# Side-chain substitutions in a minibinder for a Streptomyces ArsR/SmtB family transcription factor

The target is an ArsR/SmtB family transcription factor from Streptomyces.

Target sequence: MRTYPMPPADELELHRVLFALSDPTRLALVTELDKSGELSVGEQLAGQVPKSTLSHHNKILRESGLTCTRPEGTRCFISLRRDDLERRFPGLLDMLLTHATVRHTTP

Starting binder sequence: NEEEKLFKKDTKEYKKDVAKEKKDARKKIKKAKKKKKDDDDDELEEIIEFAEYKLSLFYFIYLIFLKYYKNRIKAQQQ

All structures and outcomes below are computed predictions, plausible but untested by experiment.

Mutant 1. Asp10→Glu and Tyr14→Arg, both in the binder's first helix, make predicted binding much weaker than in the starting design, the initial baseline. Tyr14 lies against the target's Leu18 and Phe19 and hydrogen-bonds to its Ser22. Arginine bonds to the target backbone instead, giving up the aromatic packing and bringing a positive charge near the target's Arg26. Glu10 meets the target's Phe19, whereas Asp10 meets Leu14. The binder's Glu13 and Asp17 also lose hold of the target's His15, suggesting that the helix shifts.

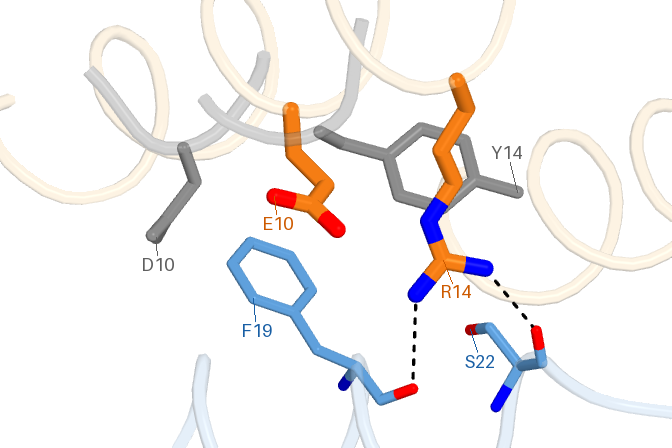
Tyr14→Arg and Asp10→Glu near the target's Phe19 and Ser22, with the old binder overlaid on the new pose, old side chains gray, new ones orange and target residues blue. Each close-up shows one of several predicted models, with close polar atoms joined by dashes; the text goes by what most predictions agree on, which may be fewer bonds.

Mutant 2. With Leu57→Gln and Tyr68→His in the second helix, predicted affinity falls sharply. The binder's Leu57 nestles against the target's Ser22, Asp23, Pro24 and Leu27. Glutamine adds a hydrogen bond to the backbone of the target's Leu21 but loses Leu27. His68 keeps the tyrosine's contacts with the target's Phe89, Leu92 and Met95, yet no longer reaches Leu14. Both substitutions reduce nonpolar contact, which the new bond apparently cannot repay.

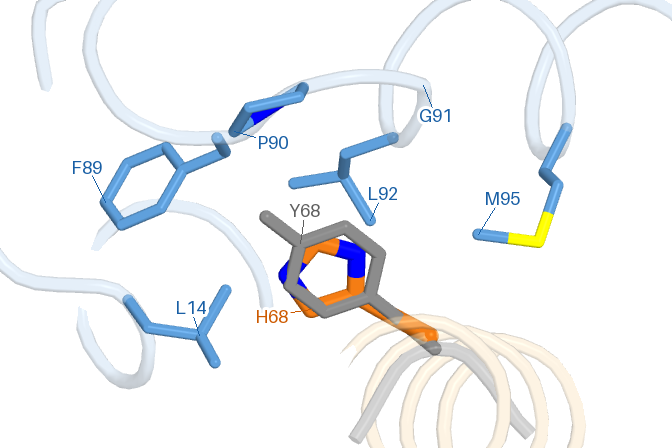
Tyr68→His beside the target's Leu14, Phe89, Leu92 and Met95.

Mutant 3. Lys54→Glu and Leu57→Trp leave the binder far less likely to bind, by the model. No reliable pose emerges, so only the original contacts can guide an explanation. Lys54, in the second helix, forms a salt bridge with the target's Asp23, which glutamate would be expected to repel. Tryptophan may also be too bulky for the leucine's place between the target's Pro24 and Leu27.

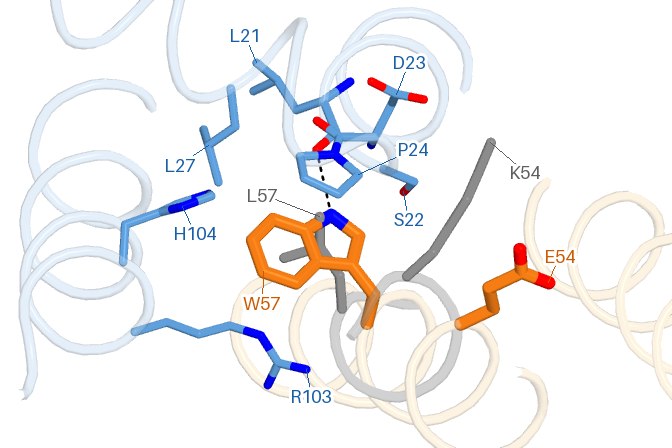
Leu57→Trp and Lys54→Glu with the target's Asp23, Pro24 and Leu27.

Mutant 4. The pair Lys54→Leu and Phe65→Val is predicted to be very harmful. The model again cannot place the binder with any certainty. Leucine has no charge with which to pair with the target's Asp23. Farther along the second helix, Phe65 covers the target's Leu14 and Leu18, and the short, branched valine probably cannot span that hydrophobic surface. Either loss could account for the result.

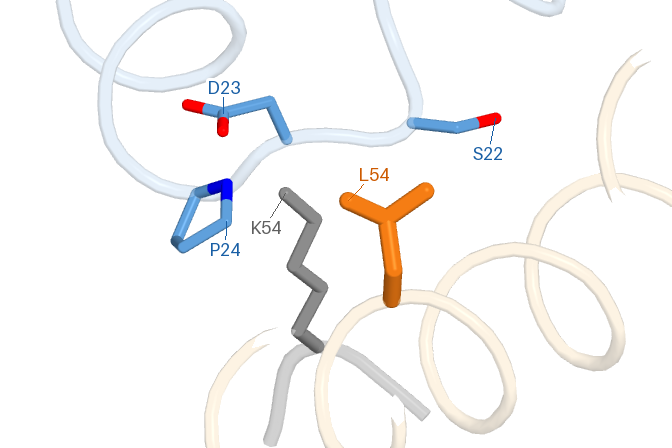
Lys54→Leu near the target's Ser22, Asp23 and Pro24.

Mutant 5. Computed binding goes down steeply with Tyr53→Val and Phe58→His, both in the second helix. Valine keeps the tyrosine's contact with the target's Pro24 but not with Arg103. His58 still touches the target's Ser22, now with a hydrogen bond, and reaches Phe19. Meanwhile the binder's Lys54 leaves the target's Pro24 and sits near the like-charged Arg26, and the binder's Tyr68 loses the target's Phe89. These wider disturbances may outweigh the local gains.

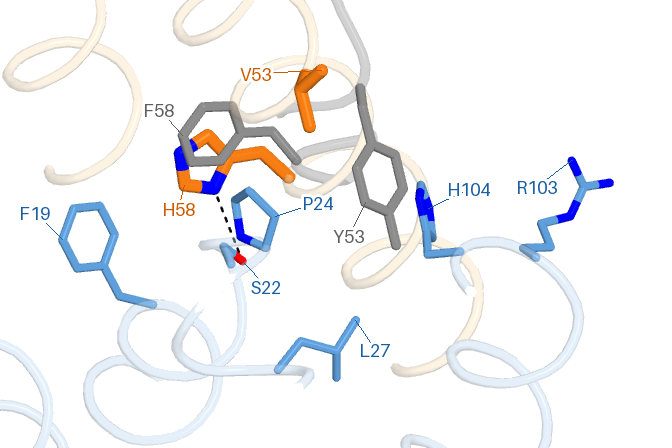
Tyr53→Val and Phe58→His with the target's Phe19, Ser22, Pro24 and Arg103.

Mutant 6. When Asp10→Leu is combined with Tyr68→Leu, predicted binding is far weaker. The pose is too uncertain for new contacts to be read. In the baseline, both binder residues touch the target's Leu14, and Tyr68 also spreads across Phe89, Leu92 and Met95. Leucine suits such neighbors chemically but may lack the reach of an aromatic ring. The effect at position 10 cannot be separated out.

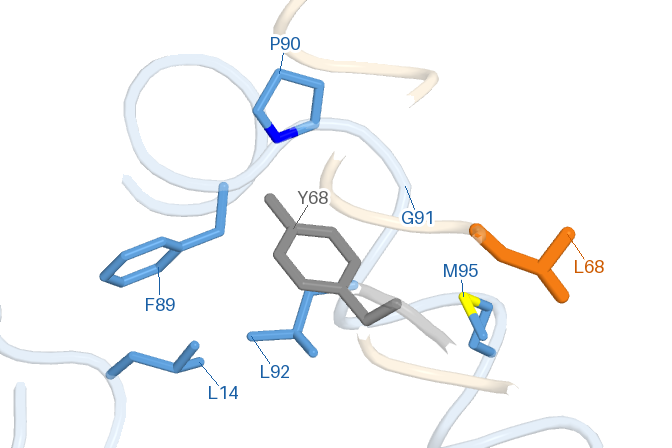
Tyr68→Leu, overlaid on the earlier design's pose, near the target's Leu14, Phe89, Leu92 and Met95.

Mutant 7. Asp10→His and Ile61→Asp bring a large fall in predicted affinity. The model finds no dependable arrangement of the two chains. Ile61, in the binder's second helix, rests on the target's Leu18 and Leu96. An aspartate there would have to shed water with no countercharge to receive it. That is a plausible cause, although histidine beside the target's Leu14 may contribute. The starting design remains the baseline.

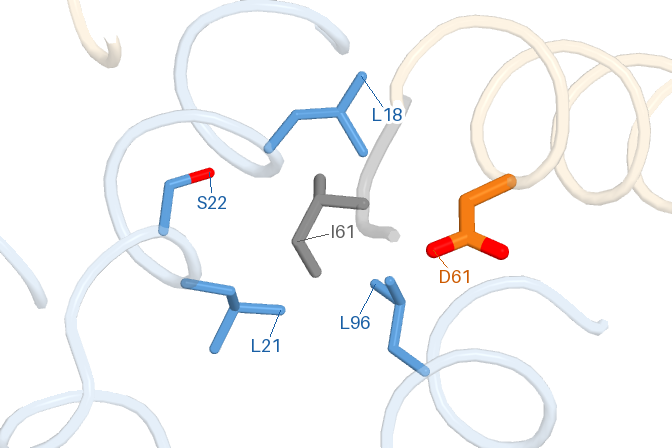
Ile61→Asp, overlaid on the earlier design's pose, among the target's Leu18, Leu21, Ser22 and Leu96.

Mutant 8. With Glu13→Leu and Phe50→Tyr, predicted binding is stronger. Phe50, in the second helix, touches only the target's Pro24. Tyrosine preserves that contact, extends to Thr106 and Pro107, and hydrogen-bonds to Asp23 and Thr25, including the latter's backbone. The added hydroxyl thus appears to find polar partners without sacrificing the ring's packing. In the first helix, Leu13 lies against the target's His15 as glutamate did, but without a charge. Either substitution may contribute, and both enter the new baseline.

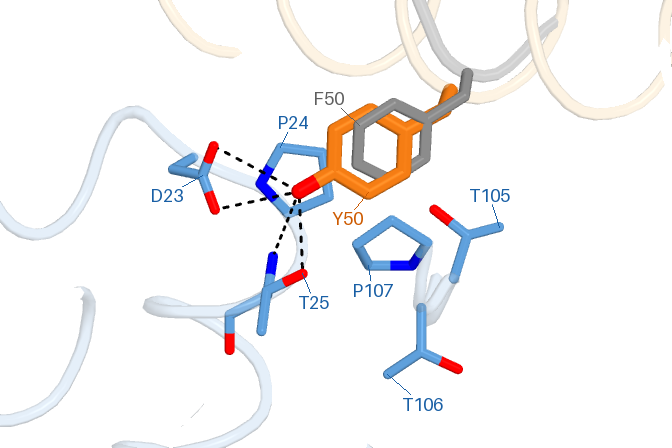
Phe50→Tyr beside the target's Asp23, Pro24, Thr25, Thr106 and Pro107.

Mutant 9. Asp10→Asn and Tyr53→Glu leave computed binding about level with the new baseline. Asn10 stays against the target's Leu14 and adds a hydrogen bond to the backbone of His15. Glu53 retains the target's Pro24 but loses Arg103, which the binder's Phe60 now touches. The binder's Lys67 also bonds to the target's His99. Gains and losses may cancel, or each may be small. Neither substitution is kept.

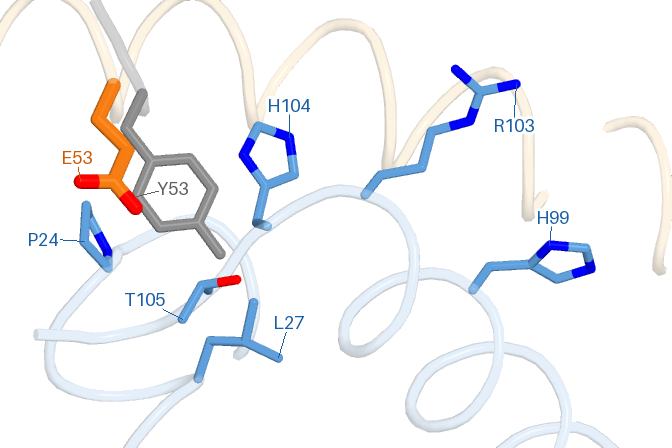
Tyr53→Glu near the target's Pro24, Leu27 and Arg103.

Mutant 10. The combination of Asp17→Ala and Phe60→Leu is predicted to be harmless, though of no benefit. Alanine, in the first helix, still touches the target's Phe19 but cannot make aspartate's hydrogen bond to His15. Leu60, in the second, contacts the target's Ala100 in place of His99, and the binder's Tyr68 gains a bond to the backbone of the target's Pro90. Neither original side chain seems essential. The baseline is unchanged.

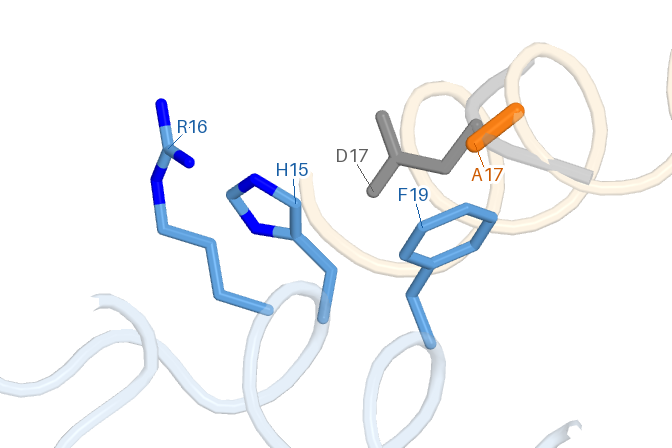
Asp17→Ala with the target's His15, Arg16 and Phe19.

Mutant 11. Predicted affinity rises with Asp10→Asn and Phe60→Lys. Asn10 again keeps the target's Leu14 and bonds to the His15 backbone; unlike aspartate, its amide can donate a hydrogen bond. Phe60 rests on the target's His99, whereas lysine only grazes His99 and Ala100, and may suit a partly exposed position. Nearby, the binder's Ile64 gains the target's Ala100, and the binder's Tyr68 bonds to the target's Pro90 backbone. Asn10 brought no net gain in mutant 9, so the credit belongs to the pair. Both substitutions join the baseline.

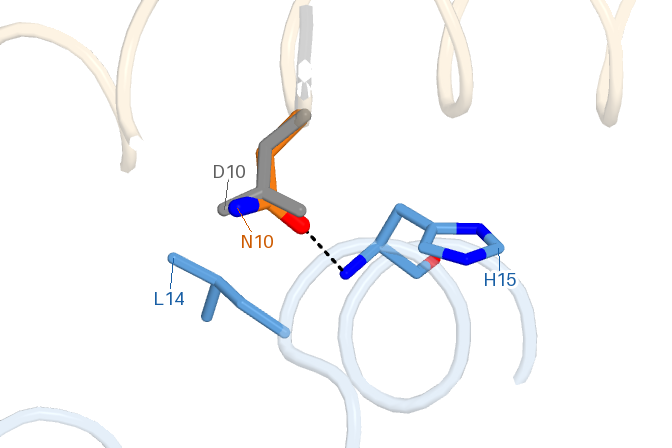
Asp10→Asn beside the target's Leu14 and His15.

Mutant 12. Glu49→Asp and Tyr53→Glu make no appreciable difference to predicted binding. Position 49 of the second helix has no lasting contact with the target in either form. Tyr53 touches only the target's Pro24 in this baseline, and glutamate does the same, presumably through its methylene groups. The aromatic ring therefore appears dispensable, but neither substitution is adopted.

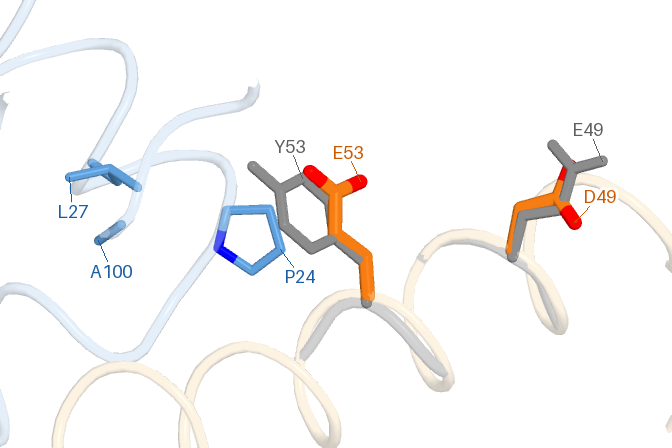
Tyr53→Glu and Glu49→Asp with the target's Pro24, Leu27 and Ala100.

Mutant 13. A binder carrying Tyr14→Phe and Lys54→Leu is much less likely to bind, by the model. It has no trustworthy pose. Phenylalanine could still cover the target's Leu18 and Phe19, but lacks the hydroxyl for bonding to Ser22. Leucine again removes the salt bridge to the target's Asp23. The resemblance to mutants 3 and 4 points toward the binder's Lys54, although it is never changed alone.

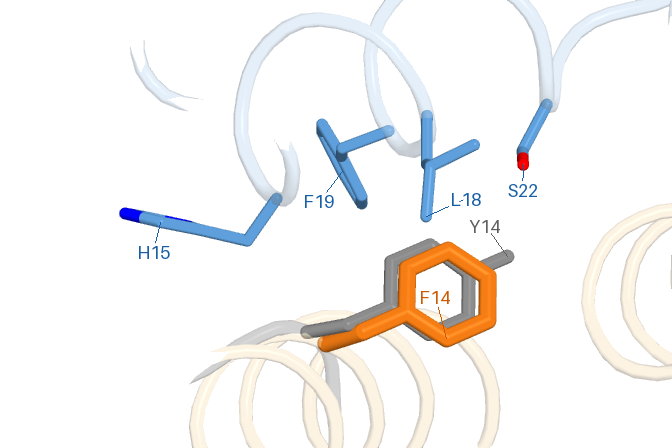
Tyr14→Phe near the target's His15, Leu18, Phe19 and Ser22.

Mutant 14. With Leu6→Glu and Tyr53→Glu, predicted affinity holds steady. Neither leucine nor glutamate at position 6, early in the first helix, engages the target consistently. Glu53 once more preserves the tyrosine's contact with the target's Pro24. Both sites seem able to accept a negative charge without profiting from it, and the baseline stands.

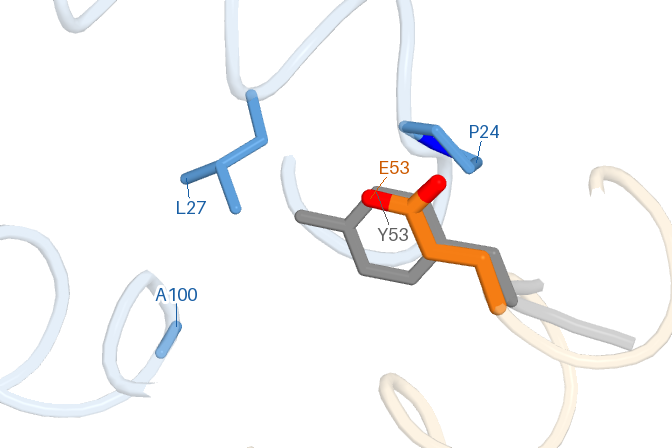
Tyr53→Glu beside the target's Pro24, Leu27 and Ala100.

Mutant 15. Tyr50→Phe and Ile61→Leu send computed binding far down. Phenylalanine retains the target's Pro24 but forfeits the hydrogen bonds to Asp23 and Thr25, consistent with a useful role for the hydroxyl. Ile61 contacts the target's Leu18, Leu21, Ser22 and Leu96 in this baseline, while leucine keeps only Leu21 and Ser22. The two isomers are similarly hydrophobic, so the lost contacts probably reflect where the side chain branches. The cost cannot be divided between the substitutions.

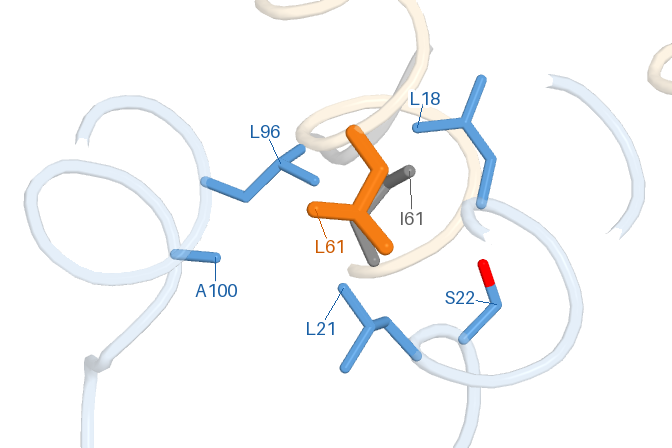
Ile61→Leu among the target's Leu18, Leu21, Ser22 and Leu96.

Mutant 16. Tyr50→His and Leu57→Gly are together predicted to be strongly harmful. The shorter histidine makes no persistent contact, losing both the tyrosine's hydrogen bonds and its hold on the target's Pro24. Glycine only brushes the target's Ser22, vacating the space that leucine fills against Asp23, Pro24, Leu27 and Ala100. It may also destabilize the binder's second helix. Neither substitution is retained.

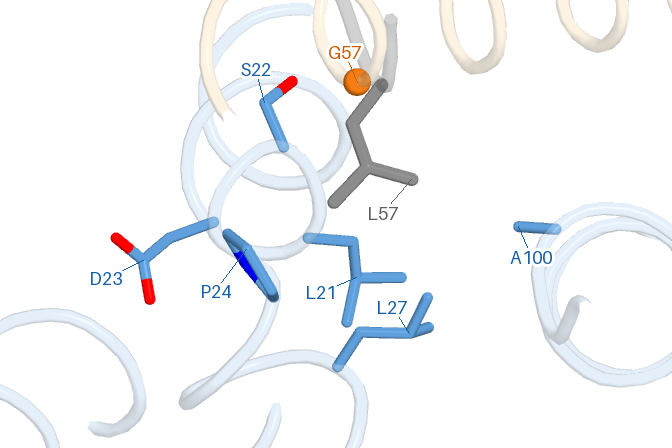
Leu57→Gly with the target's Ser22, Asp23, Pro24, Leu27 and Ala100.

The best design overall is mutant 11, which carries Asp10→Asn, Glu13→Leu, Phe50→Tyr and Phe60→Lys. Its predicted binding is stronger than that of the starting design, and the model is confident of its interface.

Final binder sequence: NEEEKLFKKNTKLYKKDVAKEKKDARKKIKKAKKKKKDDDDDELEEIIEYAEYKLSLFYKIYLIFLKYYKNRIKAQQQ

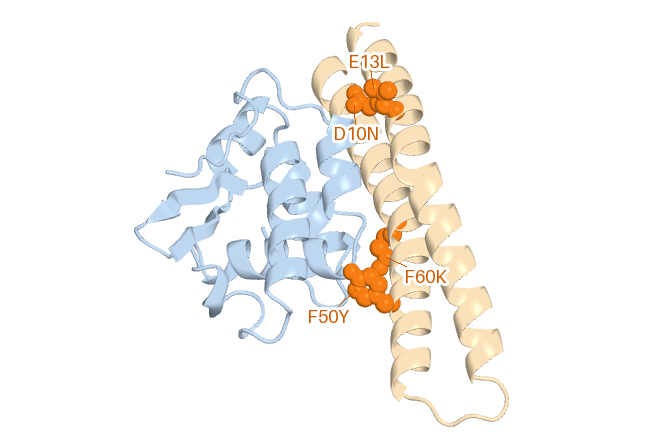
The whole final complex, with the target pale blue, the binder pale orange and the side chains that differ from the start shown as orange spheres.

Because the substitutions come in pairs, the preferences at single positions are inferences. The predictions favor a well-fitted hydrophobic face on the binder's second helix: Leu57 against the target's Pro24 and Leu27, Ile61 against Leu18 and Leu96, Phe65 over Leu14 and Leu18, and Tyr68 across Phe89, Leu92 and Met95. Around the target's Asp23, they favor a positive charge at binder position 54 and, at position 50, a tyrosine whose hydroxyl also reaches the target's Thr25.

On the first helix, the predictions favor Tyr14, which combines a ring for the target's Leu18 and Phe19 with a hydroxyl for Ser22. The uncharged Asn10 and Leu13 are favored beside the target's His15. Binder positions 6, 17, 49 and 60 appear tolerant, with lysine at 60 in the best design, and position 53 accepts glutamate.

The predictions argue against removing the charge of the binder's Lys54, placing arginine at position 14 near the target's Arg26, and making the hydrophobic face smaller, bulkier or more polar. A new hydrogen bond is most promising when the existing packing survives alongside it.